The target is a bacterial protein of the YcfA family, possibly a single domain of a longer chain. The binder is an antibody Fv, made of a heavy-chain variable domain (VH) and a light-chain variable domain (VL).

Target: MPNRHPLTLKDFIKKLKKFGVVSMARSRGKGSEIILLKPDSEGSTKGAQYPIKNHGKKTTIHVPVIKAALRRFDINEDEFWN

Starting Fv: VH: QVQLVQSGSELKKPGASVKVSCKASEYNKTSVDINWVKQAPGQGFEWMGWIDVGNGQPTYAQGFTGRFVFSLDTSVSTAYLQISSLKAEDTATYYCANRTVLDVYYWGQGTTVTVSS VL: DVVMTQTPPSLPVNPGEPASISCRSSQSLVFIDGETYLHWYLQKPGQSPQLLIYKVSNRLSGVPDRFSGSGSGTDFTLKISWVEAEDVGVYFCSQSTQSPQTFGGGTKLEIK

Here is the predicted structure of the unmutated complex.
């Protein structure tokens, strides 16, 4: 069983893509927000959203934030960590 | 596919204002933001900024923070670019571009603004 | 701002021959999500820009497969395996990895 642990922002986004979550950035500079979106339908801008701060390549997403995002997207934690 | 239709070309004097419209068949489902891009005669493209379709908040690139105003009227699916205190250097073709969640941009046909005394 | 340097500025080509256009960025275009937001547009005479390739190598639906994109980091290439008359126009690379978006200076493709 994989341990539940912090992820880099890159790895978190990569794992979420398997569950239909896309990333939207209004601006792609340091300190910008990245909006994670689970679209209601393909190509839609509507759906559950979760904002993430971009602190650069070393941005770490801690387990409580991961759990909150999974809850927002209605993603099963066991499926996510497998 | 979103179709963007812009208002017609304008001839203006220095000091006047212009308001360019950009109408889409639908903004509400697939559009993240509407971007504005300037192309001066014989030149490349200069990105001016965008307006968020969901909340109507504009963001302006450096150099476009003063005389330029983006607005959005979702009831008629139309975005606007207003340029005040027109200068000769504002002579250009202005494009709106719709950004989707896949970072794909669909462009309007362009609106040429000519500023001449 | 990210500076996009595009070469050559003019590219005369015989019909049926290959063409290659280079685009270089002043800094890496790899974003934190692992994606590279480098795009290629064609502006045909008298028309608005049309997207050909997004995120380095993904052809937009309806774009002929003779167009291909490649590259990584700061160096990118658009290739046309053989040029047709309808390919005439100005090609632009652009980046959306970092705000503001910036564009290359363009490459004018002409038939000899």
């Amino acid at each position: 069983m994989p341990n539940r642990h912090p992820l880099t922002l890159k790895d978190f986004i990569k794992k979420l893509k398997k569950f239909g979550v896309v990333s939207m950035a209004r601006s792609r500079g340091k300190g910008s927000e990245i909006i994670l979106l689970k679209p209601d339908s393909e190509g839609s801008t509507k759906g559950a959203q979760y904002p993430i701060k971009n602190h650069g390549k070393k941005t770490t997403i801690h387990v409580p934030v991961i759990k909150a995002a999974l809850r927002r997207f209605d993603i099963n934690e066991d499926e996510f960590w497998n | 596919q979103v179709q963007l239709v812009q208002s017609g070309s304008e001839l203006k004097k220095p000091g006047a204002s212009v308001k360019v419209s950009c109408k889409a068949s639908e903004y509400n489902k697939t559009s993240v933001d509407i971007n504005w891009v300037k192309q001066a005669p014989g030149q490349g493209f200069e990105w001016m900024g965008w307006i968020d379709v969901g909340n109507g908040q504009p963001t302006y690139a450096q150099g476009f923070t003063g005389r330029f105003v983006f607005s959005l009227d979702t009831s008629v699916s139309t975005a606007y670019l207003q340029i005040s205190s027109l200068k000769a250097e504002d002579t250009a073709t202005y494009y709106c571009a719709n950004r989707t969640v896949l970072d794909v941009y669909y462009w309007g046909q362009g609106t040429t603004v000519t500023v001449s005394s | 701002d990210v500076v996009m340097t595009q070469t050559p500025p003019s590219l005369p080509v015989n019909p049926g021959e290959p063409a290659s256009i280079s685009c270089r960025s002043s800094q890496s275009l790899v974003f934190i999500d692992g994606e590279t937001y480098l795009h290629w547009y064609l502006q045909k005479p008298g028309q608005s820009p049309q997207l050909l390739i997004y995120k380095v190598s993904n052809r937009l639906s309806g774009v002929p497969d003779r167009f291909s994109g490649s590259g990584s980091g700061t160096d990118f290439t658009l290739k046309i395996s053989w040029v047709e008359a309808e390919d005439v126009g100005v090609y632009f690379c652009s980046q959306s990895t970092q705000s503001p978006q910036t564009f290359g200076g363009g490459t004018k493709l002409e038939i000899k």

Residues are numbered sequentially along each chain. The site on the target combined a nonpolar patch (Leu9, Ile13, Val22, Met24, Ile34 and Leu37) with a strongly basic rim (Lys10, Lys17, Arg26, Arg28 and Lys57). Two loops, one around Ala25 to Gly29 and one around Asp40 to Thr45, supplied exposed backbone. Every structure and every outcome below was computed: a model's scoring of the predicted interface settled each verdict, and nothing was measured in an assay.

In the starting model, three binder acids faced target bases: VH Asp52 paired with Arg26, VH Asp103 with Arg28, and VL Glu35 with Lys17. VH Val32 lay against Met24, VH Val101 against Gly43 and Thr45, and VL Ile32 against Leu9, Asn54, Gly56 and Lys57. The VH Lys29 backbone hydrogen-bonded to the target's Ser44 and Thr45.

The first candidate carried VH p.Ser31Thr, VH p.Asp103Glu, VL p.Thr97Gln and VL p.Gln98Lys. The outcome of these replacements for engagement of the target was predicted to be a loss, so the parent sequence stayed as it was. Before the change, Asp103 formed a salt bridge with the target's Arg28, VL Thr97 and Gln98 touched Arg28 lightly, and VH Ser31 grazed Thr45. The variant's own contacts could not be modelled reliably. One plausible factor was the new positive charge of Lys98 near Arg28, though the four changes were not separated.

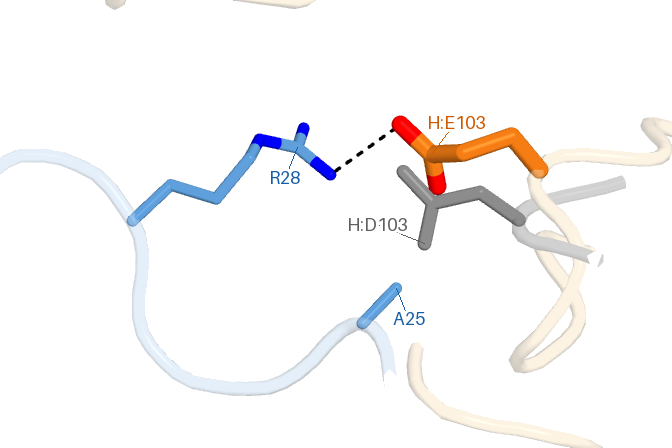
Close-up of VH p.Asp103Glu near target residues Ala25 and Arg28, with the old side chain in gray, the new one in orange and the target's residues in blue. Here and below, any dashes link polar atoms that lie close in one sampled model; the text counts only contacts that most of the models share.

The next candidate, built on the same parent sequence, carried VL p.Asp33Tyr and VL p.Tyr37Glu. Versus the parent sequence, this variant was probably a much weaker binder by prediction, and it was not carried forward. Asp33 had lain close to the target's Lys10, Ile13 and Ser23, while Tyr37 had rested against Arg28. No trustworthy placement emerged for the new side chains. Replacing Asp33 removed a negative charge near Lys10, which may have contributed; the pair was tested only together.

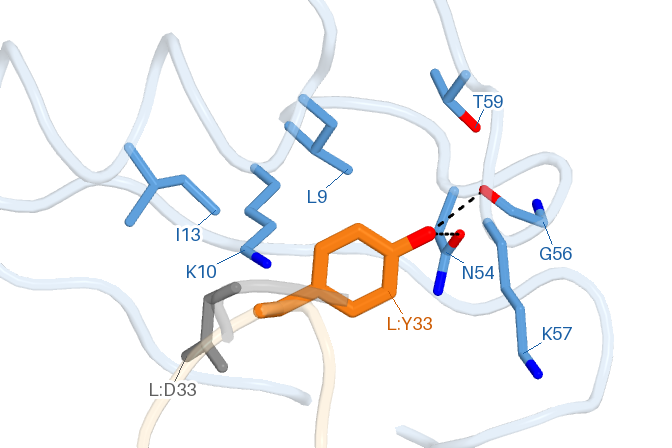
Close-up of VL p.Asp33Tyr, with target residues Leu9, Lys10, Ile13, Asn54, Gly56, Lys57 and Thr59.

The following candidate combined VL p.Gln98Asp and VL p.Ser99Thr. The interaction between the target and this variant was predicted to benefit, and both replacements entered the parent sequence. Gln98 had brushed Arg28, and Ser99 had brushed Ser27 and Arg28. Neither new residue held a lasting contact in the model, and the VH Lys29 backbone even lost its hydrogen bond to Ser44. The listed contacts therefore did not explain the gain.

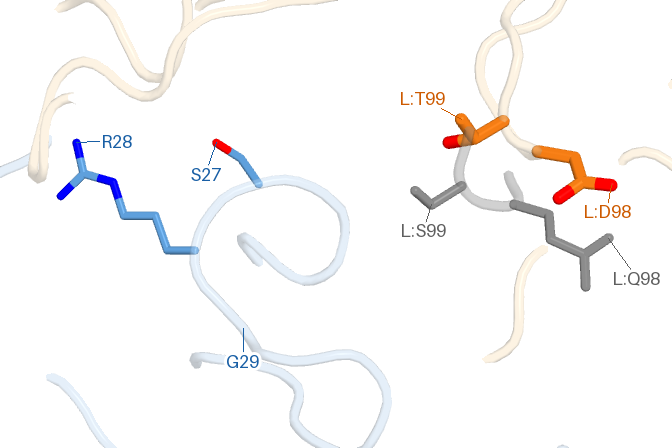
Close-up of VL p.Ser99Thr and VL p.Gln98Asp, with target residues Ser27, Arg28 and Gly29.

From that updated parent sequence, a candidate was made with VH p.Thr30Asn and VL p.Ser96Asp. The outcome of the two replacements for engagement of the target was predicted to be a loss, and neither was kept. Thr30 had only skimmed the target's Gly43 and Thr45, and Ser96 had no persistent contact at this stage. With little to lose at either position and no reliable model of the variant's contacts, the cause remained open.

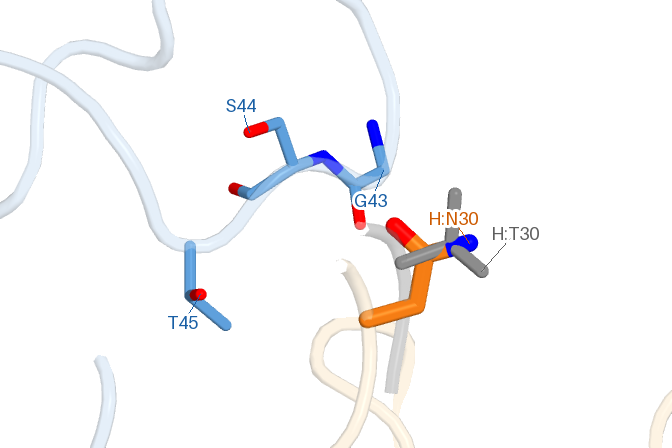
Close-up of VH p.Thr30Asn, with target residues Gly43, Ser44 and Thr45.

The next candidate carried VH p.Val101Ile, VH p.Leu102Thr and VL p.Phe31Tyr. Versus the parent sequence, it was probably the stronger binder by prediction, and all three replacements were adopted. Val101 had touched Gly43 and Thr45; Ile101 instead lay against Val22, Leu37 and Gly43. Tyr31 kept the contact with Ala25 and added one with Arg26, while residue 102 faced no target residue before or after. The longer nonpolar side chain of Ile101 plausibly suited the greasy strand surface, but the three changes shared the credit.

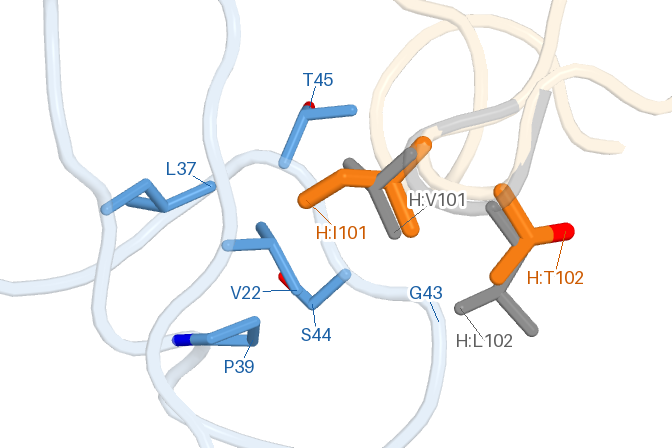
Close-up of VH p.Val101Ile and VH p.Leu102Thr, with target residues Val22, Leu37, Pro39, Gly43, Ser44 and Thr45.

On this new parent sequence, a candidate brought together VH p.Asp52Lys, VH p.Arg99Ile, VL p.Tyr31Arg and VL p.Gly34Lys. The interaction between the target and this variant was predicted to suffer badly, and the parent sequence was retained. Asp52 had been hydrogen-bonded to Ser27 and salt-bridged to Arg28. Arg99 sat near the like-charged Arg26, Tyr31 lay against Ala25 and Arg26, and Gly34 was close to Lys10. The model could not settle the altered interface. Three of the replacements introduced positive charge beside target bases, so repulsion was a reasonable inference.

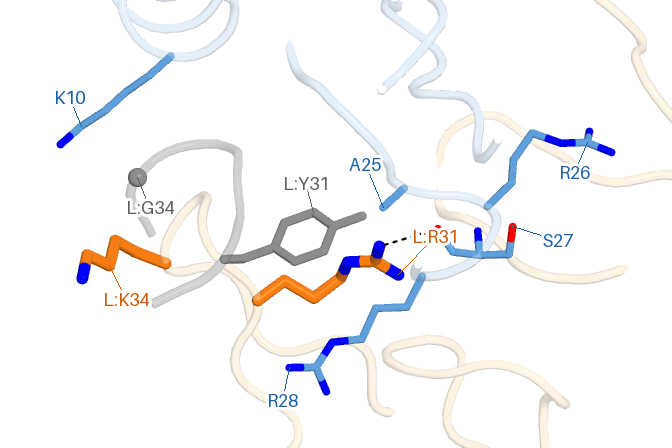
Close-up of VL p.Tyr31Arg and VL p.Gly34Lys, with target residues Lys10, Ala25, Arg26, Ser27 and Arg28.

The next candidate carried VL p.Tyr31Lys and VL p.Ile32Phe. The outcome of this pair for engagement of the target was predicted to be a large loss, so neither was retained. Tyr31 had covered parts of Ala25 and Arg26, while Ile32 had nestled against Leu9, Gly56 and Lys57. The variant's contacts stayed unresolved. Lys31 would have brought a positive charge towards Arg26, a likely handicap, but the contribution of Phe32 could not be separated from it.

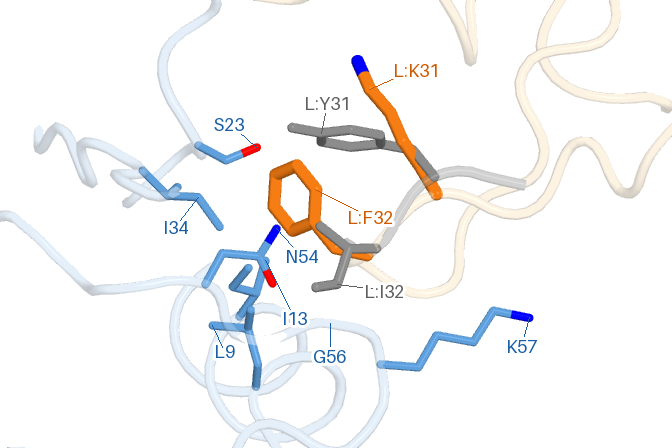
Close-up of VL p.Ile32Phe and VL p.Tyr31Lys, with target residues Leu9, Ile13, Ser23, Ile34, Asn54, Gly56 and Lys57.

The parent sequence next received VH p.Val32Ile, VH p.Trp50Phe and VL p.Tyr37Trp. Versus that parent, this variant was probably the weaker binder by prediction, and it was set aside. Ile32 gained packing against Met24, but Phe50 kept only a slight contact with Arg26 where Trp50 had covered Arg26 and Ser27. Trp37 moved from Arg26 to Arg28. VH Asp52 switched its salt bridge from Arg28 to Arg26, VH Arg99 gained a side-chain hydrogen bond to the Ala25 backbone, and VH Asp33 lost its hydrogen bond to Ser27. These mixed exchanges did not single out a cause.

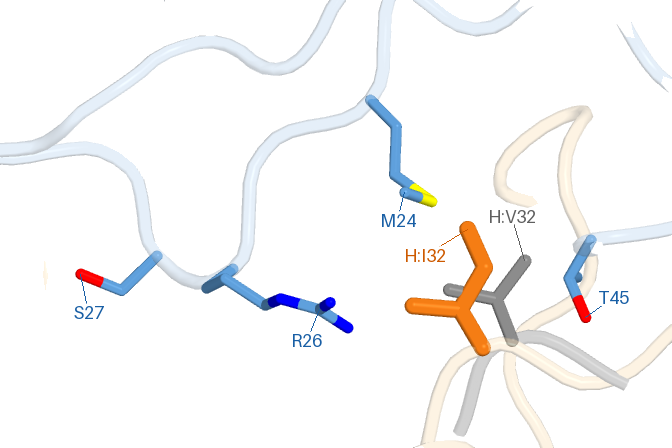
Close-up of VH p.Val32Ile, with target residues Met24, Arg26, Ser27 and Thr45.

Another candidate on the unchanged parent sequence carried VH p.Asn28Asp, VH p.Lys29Asn, VH p.Arg99Tyr and VL p.Asp33Tyr. The interaction between the target and this variant was predicted to suffer severely, and nothing was carried forward. Lys29 had hydrogen-bonded through its backbone to Thr45, Asn28 had skirted Thr45 and Lys46, Arg99 had been near Arg26, and Asp33 had rested on Ile13. No dependable contacts could be assigned afterwards. VL Asp33Tyr had also featured in an earlier large loss, but here too it had company, so the blame stayed shared.

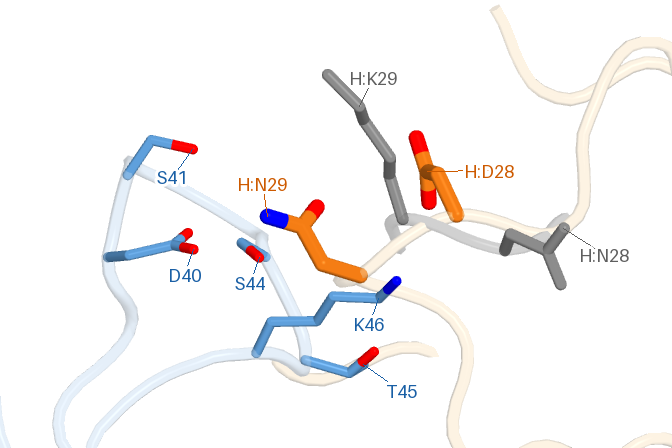
Close-up of VH p.Lys29Asn and VH p.Asn28Asp, with the variant laid onto the earlier design's pose and target residues Asp40, Ser41, Ser44, Thr45 and Lys46.

The next candidate paired VL p.Tyr31Thr with VL p.Ile32Val. The outcome of the two replacements for engagement of the target was predicted to be a loss, and the parent sequence stood. Val32 kept the contacts with Leu9, Gly56 and Lys57 and added Asn54. Thr31, by contrast, held no stable contact where Tyr31 had met Ala25 and Arg26. The smaller side chain, lacking an aromatic ring, probably left that surface uncovered. Elsewhere, VH Asp52 moved its salt bridge from Arg28 to Arg26, and VH Asp33 lost its bond to Ser27.

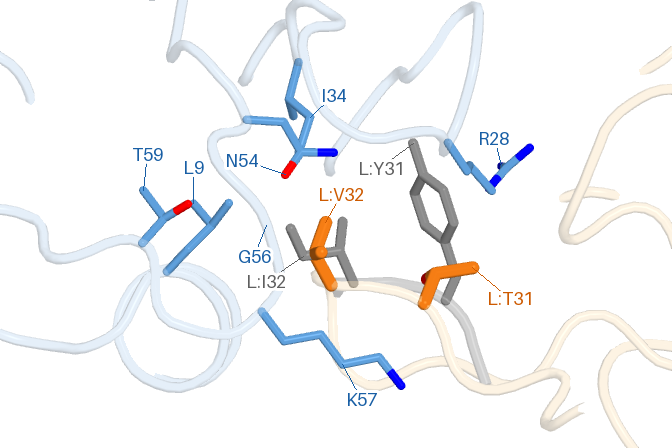
Close-up of VL p.Ile32Val and VL p.Tyr31Thr, with target residues Leu9, Arg28, Ile34, Asn54, Gly56, Lys57 and Thr59.

The same parent sequence was then given VH p.Asp52Asn, VH p.Arg99Ile, VL p.Asp33Tyr and VL p.Tyr37Arg. Versus the parent sequence, the variant was probably a far weaker binder by prediction, and it was dropped. The parent's Asp52 bridged to Arg28 and bonded to Ser27; Arg99 and Tyr37 were both near Arg26, and Asp33 touched Ile13. The new arrangement was too uncertain to read. Asn52 has no charge with which to form a salt bridge, a likely part of a loss shared by four changes.

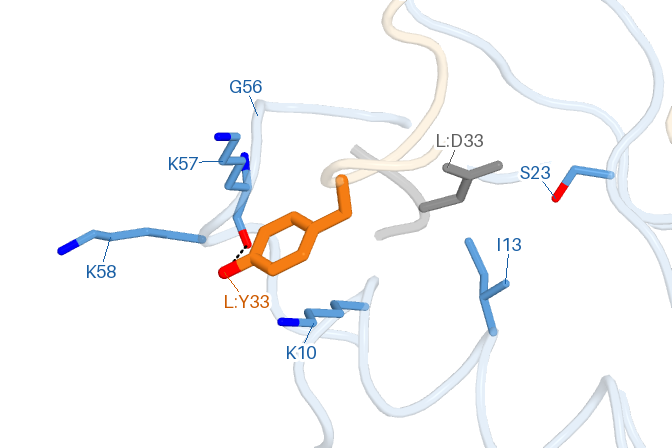
Close-up of VL p.Asp33Tyr, with target residues Lys10, Ile13, Ser23, Gly56, Lys57 and Lys58.

A further candidate carried VH p.Ile101Ser, VL p.Ile32Phe and VL p.Ser96Asp. The interaction between the target and this variant was predicted to suffer greatly, so the parent sequence remained in place. Ile101 had packed against Val22, Leu37 and Gly43, VL Ile32 against Leu9, Gly56 and Lys57, and the Ser96 backbone had hydrogen-bonded to Arg26. Again, no firm picture of the replacements was available. Small, polar Ser101 was poorly matched to a nonpolar surface, which may explain part of the effect.

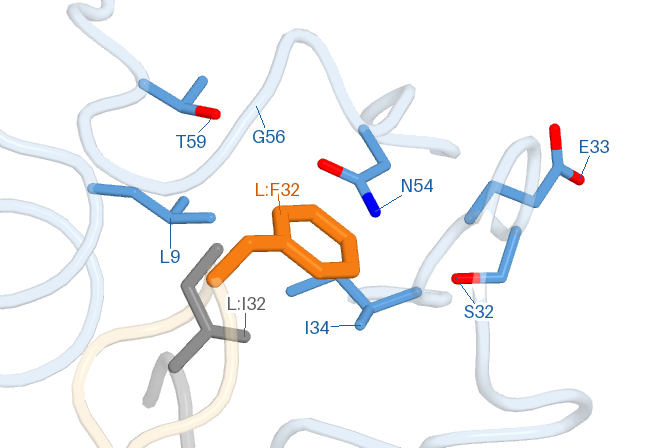
Close-up of VL p.Ile32Phe, with target residues Leu9, Ser32, Glu33, Ile34, Asn54, Gly56 and Thr59.

The next candidate carried VH p.Val32Ile, VH p.Asp33Ser, VH p.Trp50Phe and VL p.Tyr37Trp. The outcome of this set for engagement of the target was predicted to be an improvement, and all four replacements joined the parent sequence. The binder shifted on the target. Ile32 packed on Met24, Phe50 on Ser27 and Trp37 on Arg28. VH Lys29 gained a salt bridge with Asp40, Asp52 bridged to Arg26 rather than Arg28, and the Arg99 side chain reached the Ala25 backbone. Three of these replacements had already been tried together on this same parent with a predicted loss, so adding Asp33Ser made the difference in that setting. Asp33 had lost its hydrogen bond to Ser27 in the earlier trio; a neutral serine perhaps avoided leaving a charge without a partner.

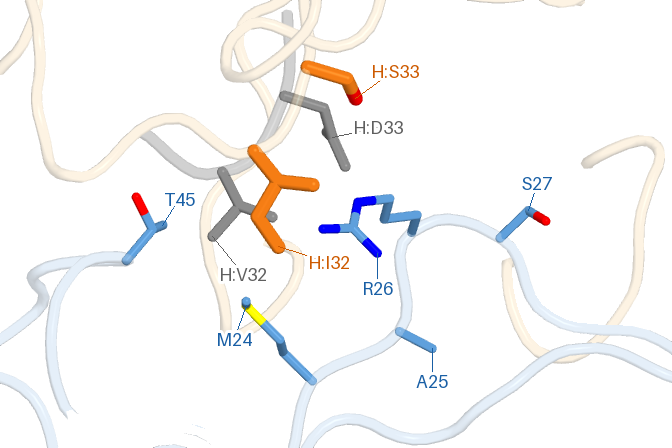
Close-up of VH p.Val32Ile and VH p.Asp33Ser, with target residues Met24, Ala25, Arg26, Ser27 and Thr45.

On that basis, a candidate was built with VH p.Asn28Thr and VH p.Tyr105Ser. Versus the parent sequence, it was probably the stronger binder by prediction, and both replacements were accepted. Neither position had a stable target contact before or after. The recorded gain was nearby, where VH Lys29 acquired a hydrogen bond to Ser41. Any route from the two replacements to that gain would be indirect, and the contacts did not reveal it.

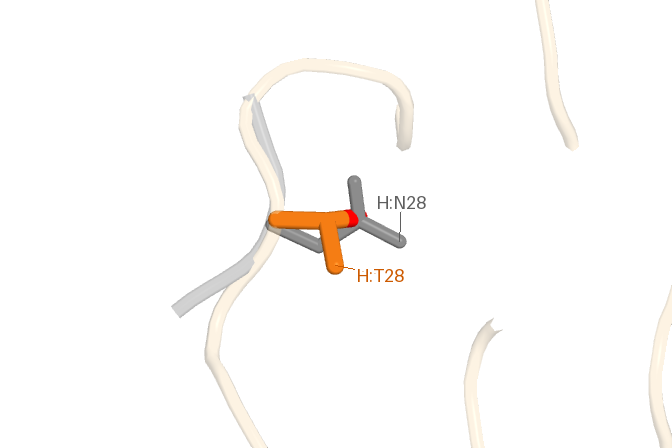
Close-up of VH p.Asn28Thr, with no target residue close enough to be drawn.

The updated parent sequence then received VH p.Ile101Val, VL p.Tyr31Phe, VL p.Trp37Tyr and VL p.Thr99Ser. The interaction between the target and this variant was predicted to suffer, and the parent sequence was kept. Val101 touched only Met24, whereas Ile101 had also reached Val22 and Thr45; its shorter side chain probably covered less. Phe31 still packed on Arg28 and Ile34 but lost the hydrogen bond to Ser32. Tyr37 stayed against Arg28. Ser99 kept the backbone pairing with Arg28 but not the side-chain bond to that backbone. VH Lys29 also lost its contacts with Ser41 and Ser44.

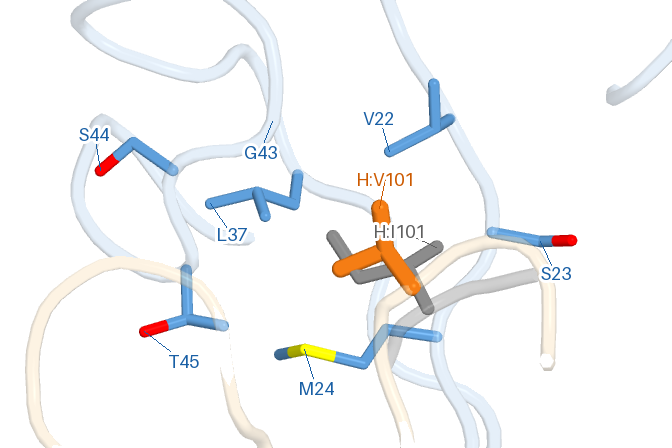
Close-up of VH p.Ile101Val, with target residues Val22, Ser23, Met24, Leu37, Gly43, Ser44 and Thr45.

The next candidate carried VH p.Ser31Ala, VH p.Arg99Gln, VL p.Asp33Val and VL p.Thr97Gly. The outcome of these replacements for engagement of the target was predicted to be a large loss, and none was adopted. The Arg99 side chain had hydrogen-bonded to the backbones of Ala25 and Arg26. VL Asp33 had been near Lys10, Ile13, Ser23 and Ile34, while VH Ser31 and VL Thr97 made only light contacts. The variant's interface could not be placed with confidence. Gln99 is shorter and uncharged, so it may not have preserved both backbone bonds, but the test did not isolate it.

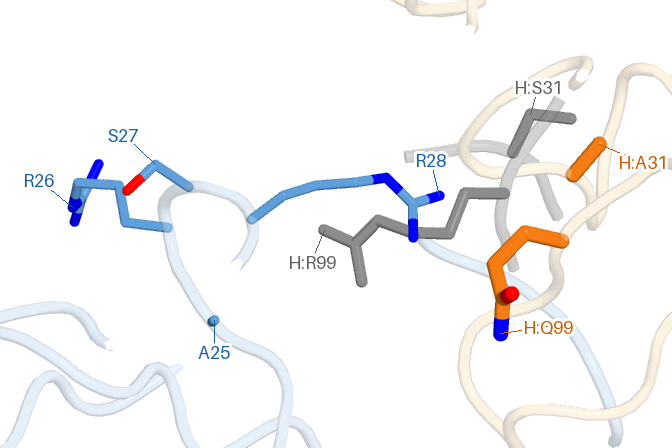
Close-up of VH p.Arg99Gln and VH p.Ser31Ala, with target residues Ala25, Arg26, Ser27 and Arg28.

That was the last candidate. The best design overall was therefore the parent sequence that included VH Asn28Thr and Tyr105Ser, predicted to be a far stronger binder than the starting Fv.

Final Fv: VH: QVQLVQSGSELKKPGASVKVSCKASEYTKTSISINWVKQAPGQGFEWMGFIDVGNGQPTYAQGFTGRFVFSLDTSVSTAYLQISSLKAEDTATYYCANRTITDVSYWGQGTTVTVSS VL: DVVMTQTPPSLPVNPGEPASISCRSSQSLVYIDGETWLHWYLQKPGQSPQLLIYKVSNRLSGVPDRFSGSGSGTDFTLKISWVEAEDVGVYFCSQSTDTPQTFGGGTKLEIK

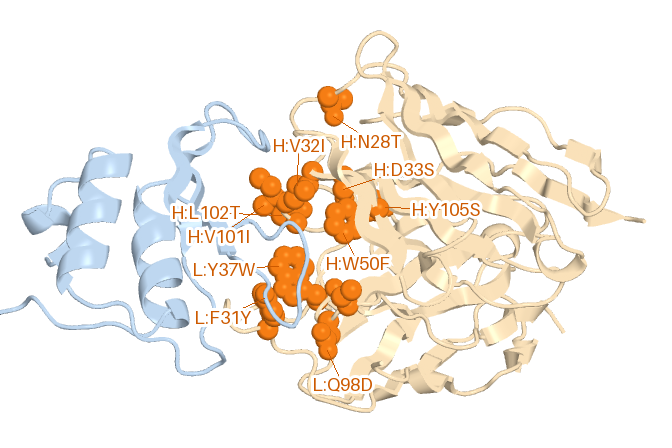
The whole final complex, with the target in pale blue, the binder in pale orange and the side chains that differ from the start as orange spheres.

The predictions favored a binder that met this target's basic rim with acids and its nonpolar strands with well-sized hydrophobic side chains. In VH, Asp52 and Asp103 paired with Arg26 and Arg28; every tested replacement of either accompanied a predicted loss, though always in company. VL Glu35 paired with Lys17 and was never varied. VH Arg99 was the instructive exception: despite its basic neighbors, it bonded to target backbone, and Ile, Tyr and Gln there all appeared in large predicted losses.

At VH position 101, the predictions favored Ile, with Val and Ser both in losing sets. At VL position 32, Ile was likewise the safer choice over Phe or Val. VL position 31 favored Tyr, which could both pack and hydrogen-bond, while VL Trp37 covered Arg28. VH Ile32 and Phe50 were favored alongside Ser33, not as independent improvements.

Backbone contacts mattered too: VH Lys29 met the Ser41 to Thr45 loop, while VL Ser96 and Thr99 met Arg28. The predictions advised against added positive charge near Lys10, Arg26 or Arg28, against Tyr or Val at VL position 33, and against Asp at VL position 96. Since most of these replacements were tested in groups, each is best treated as a preference to check singly.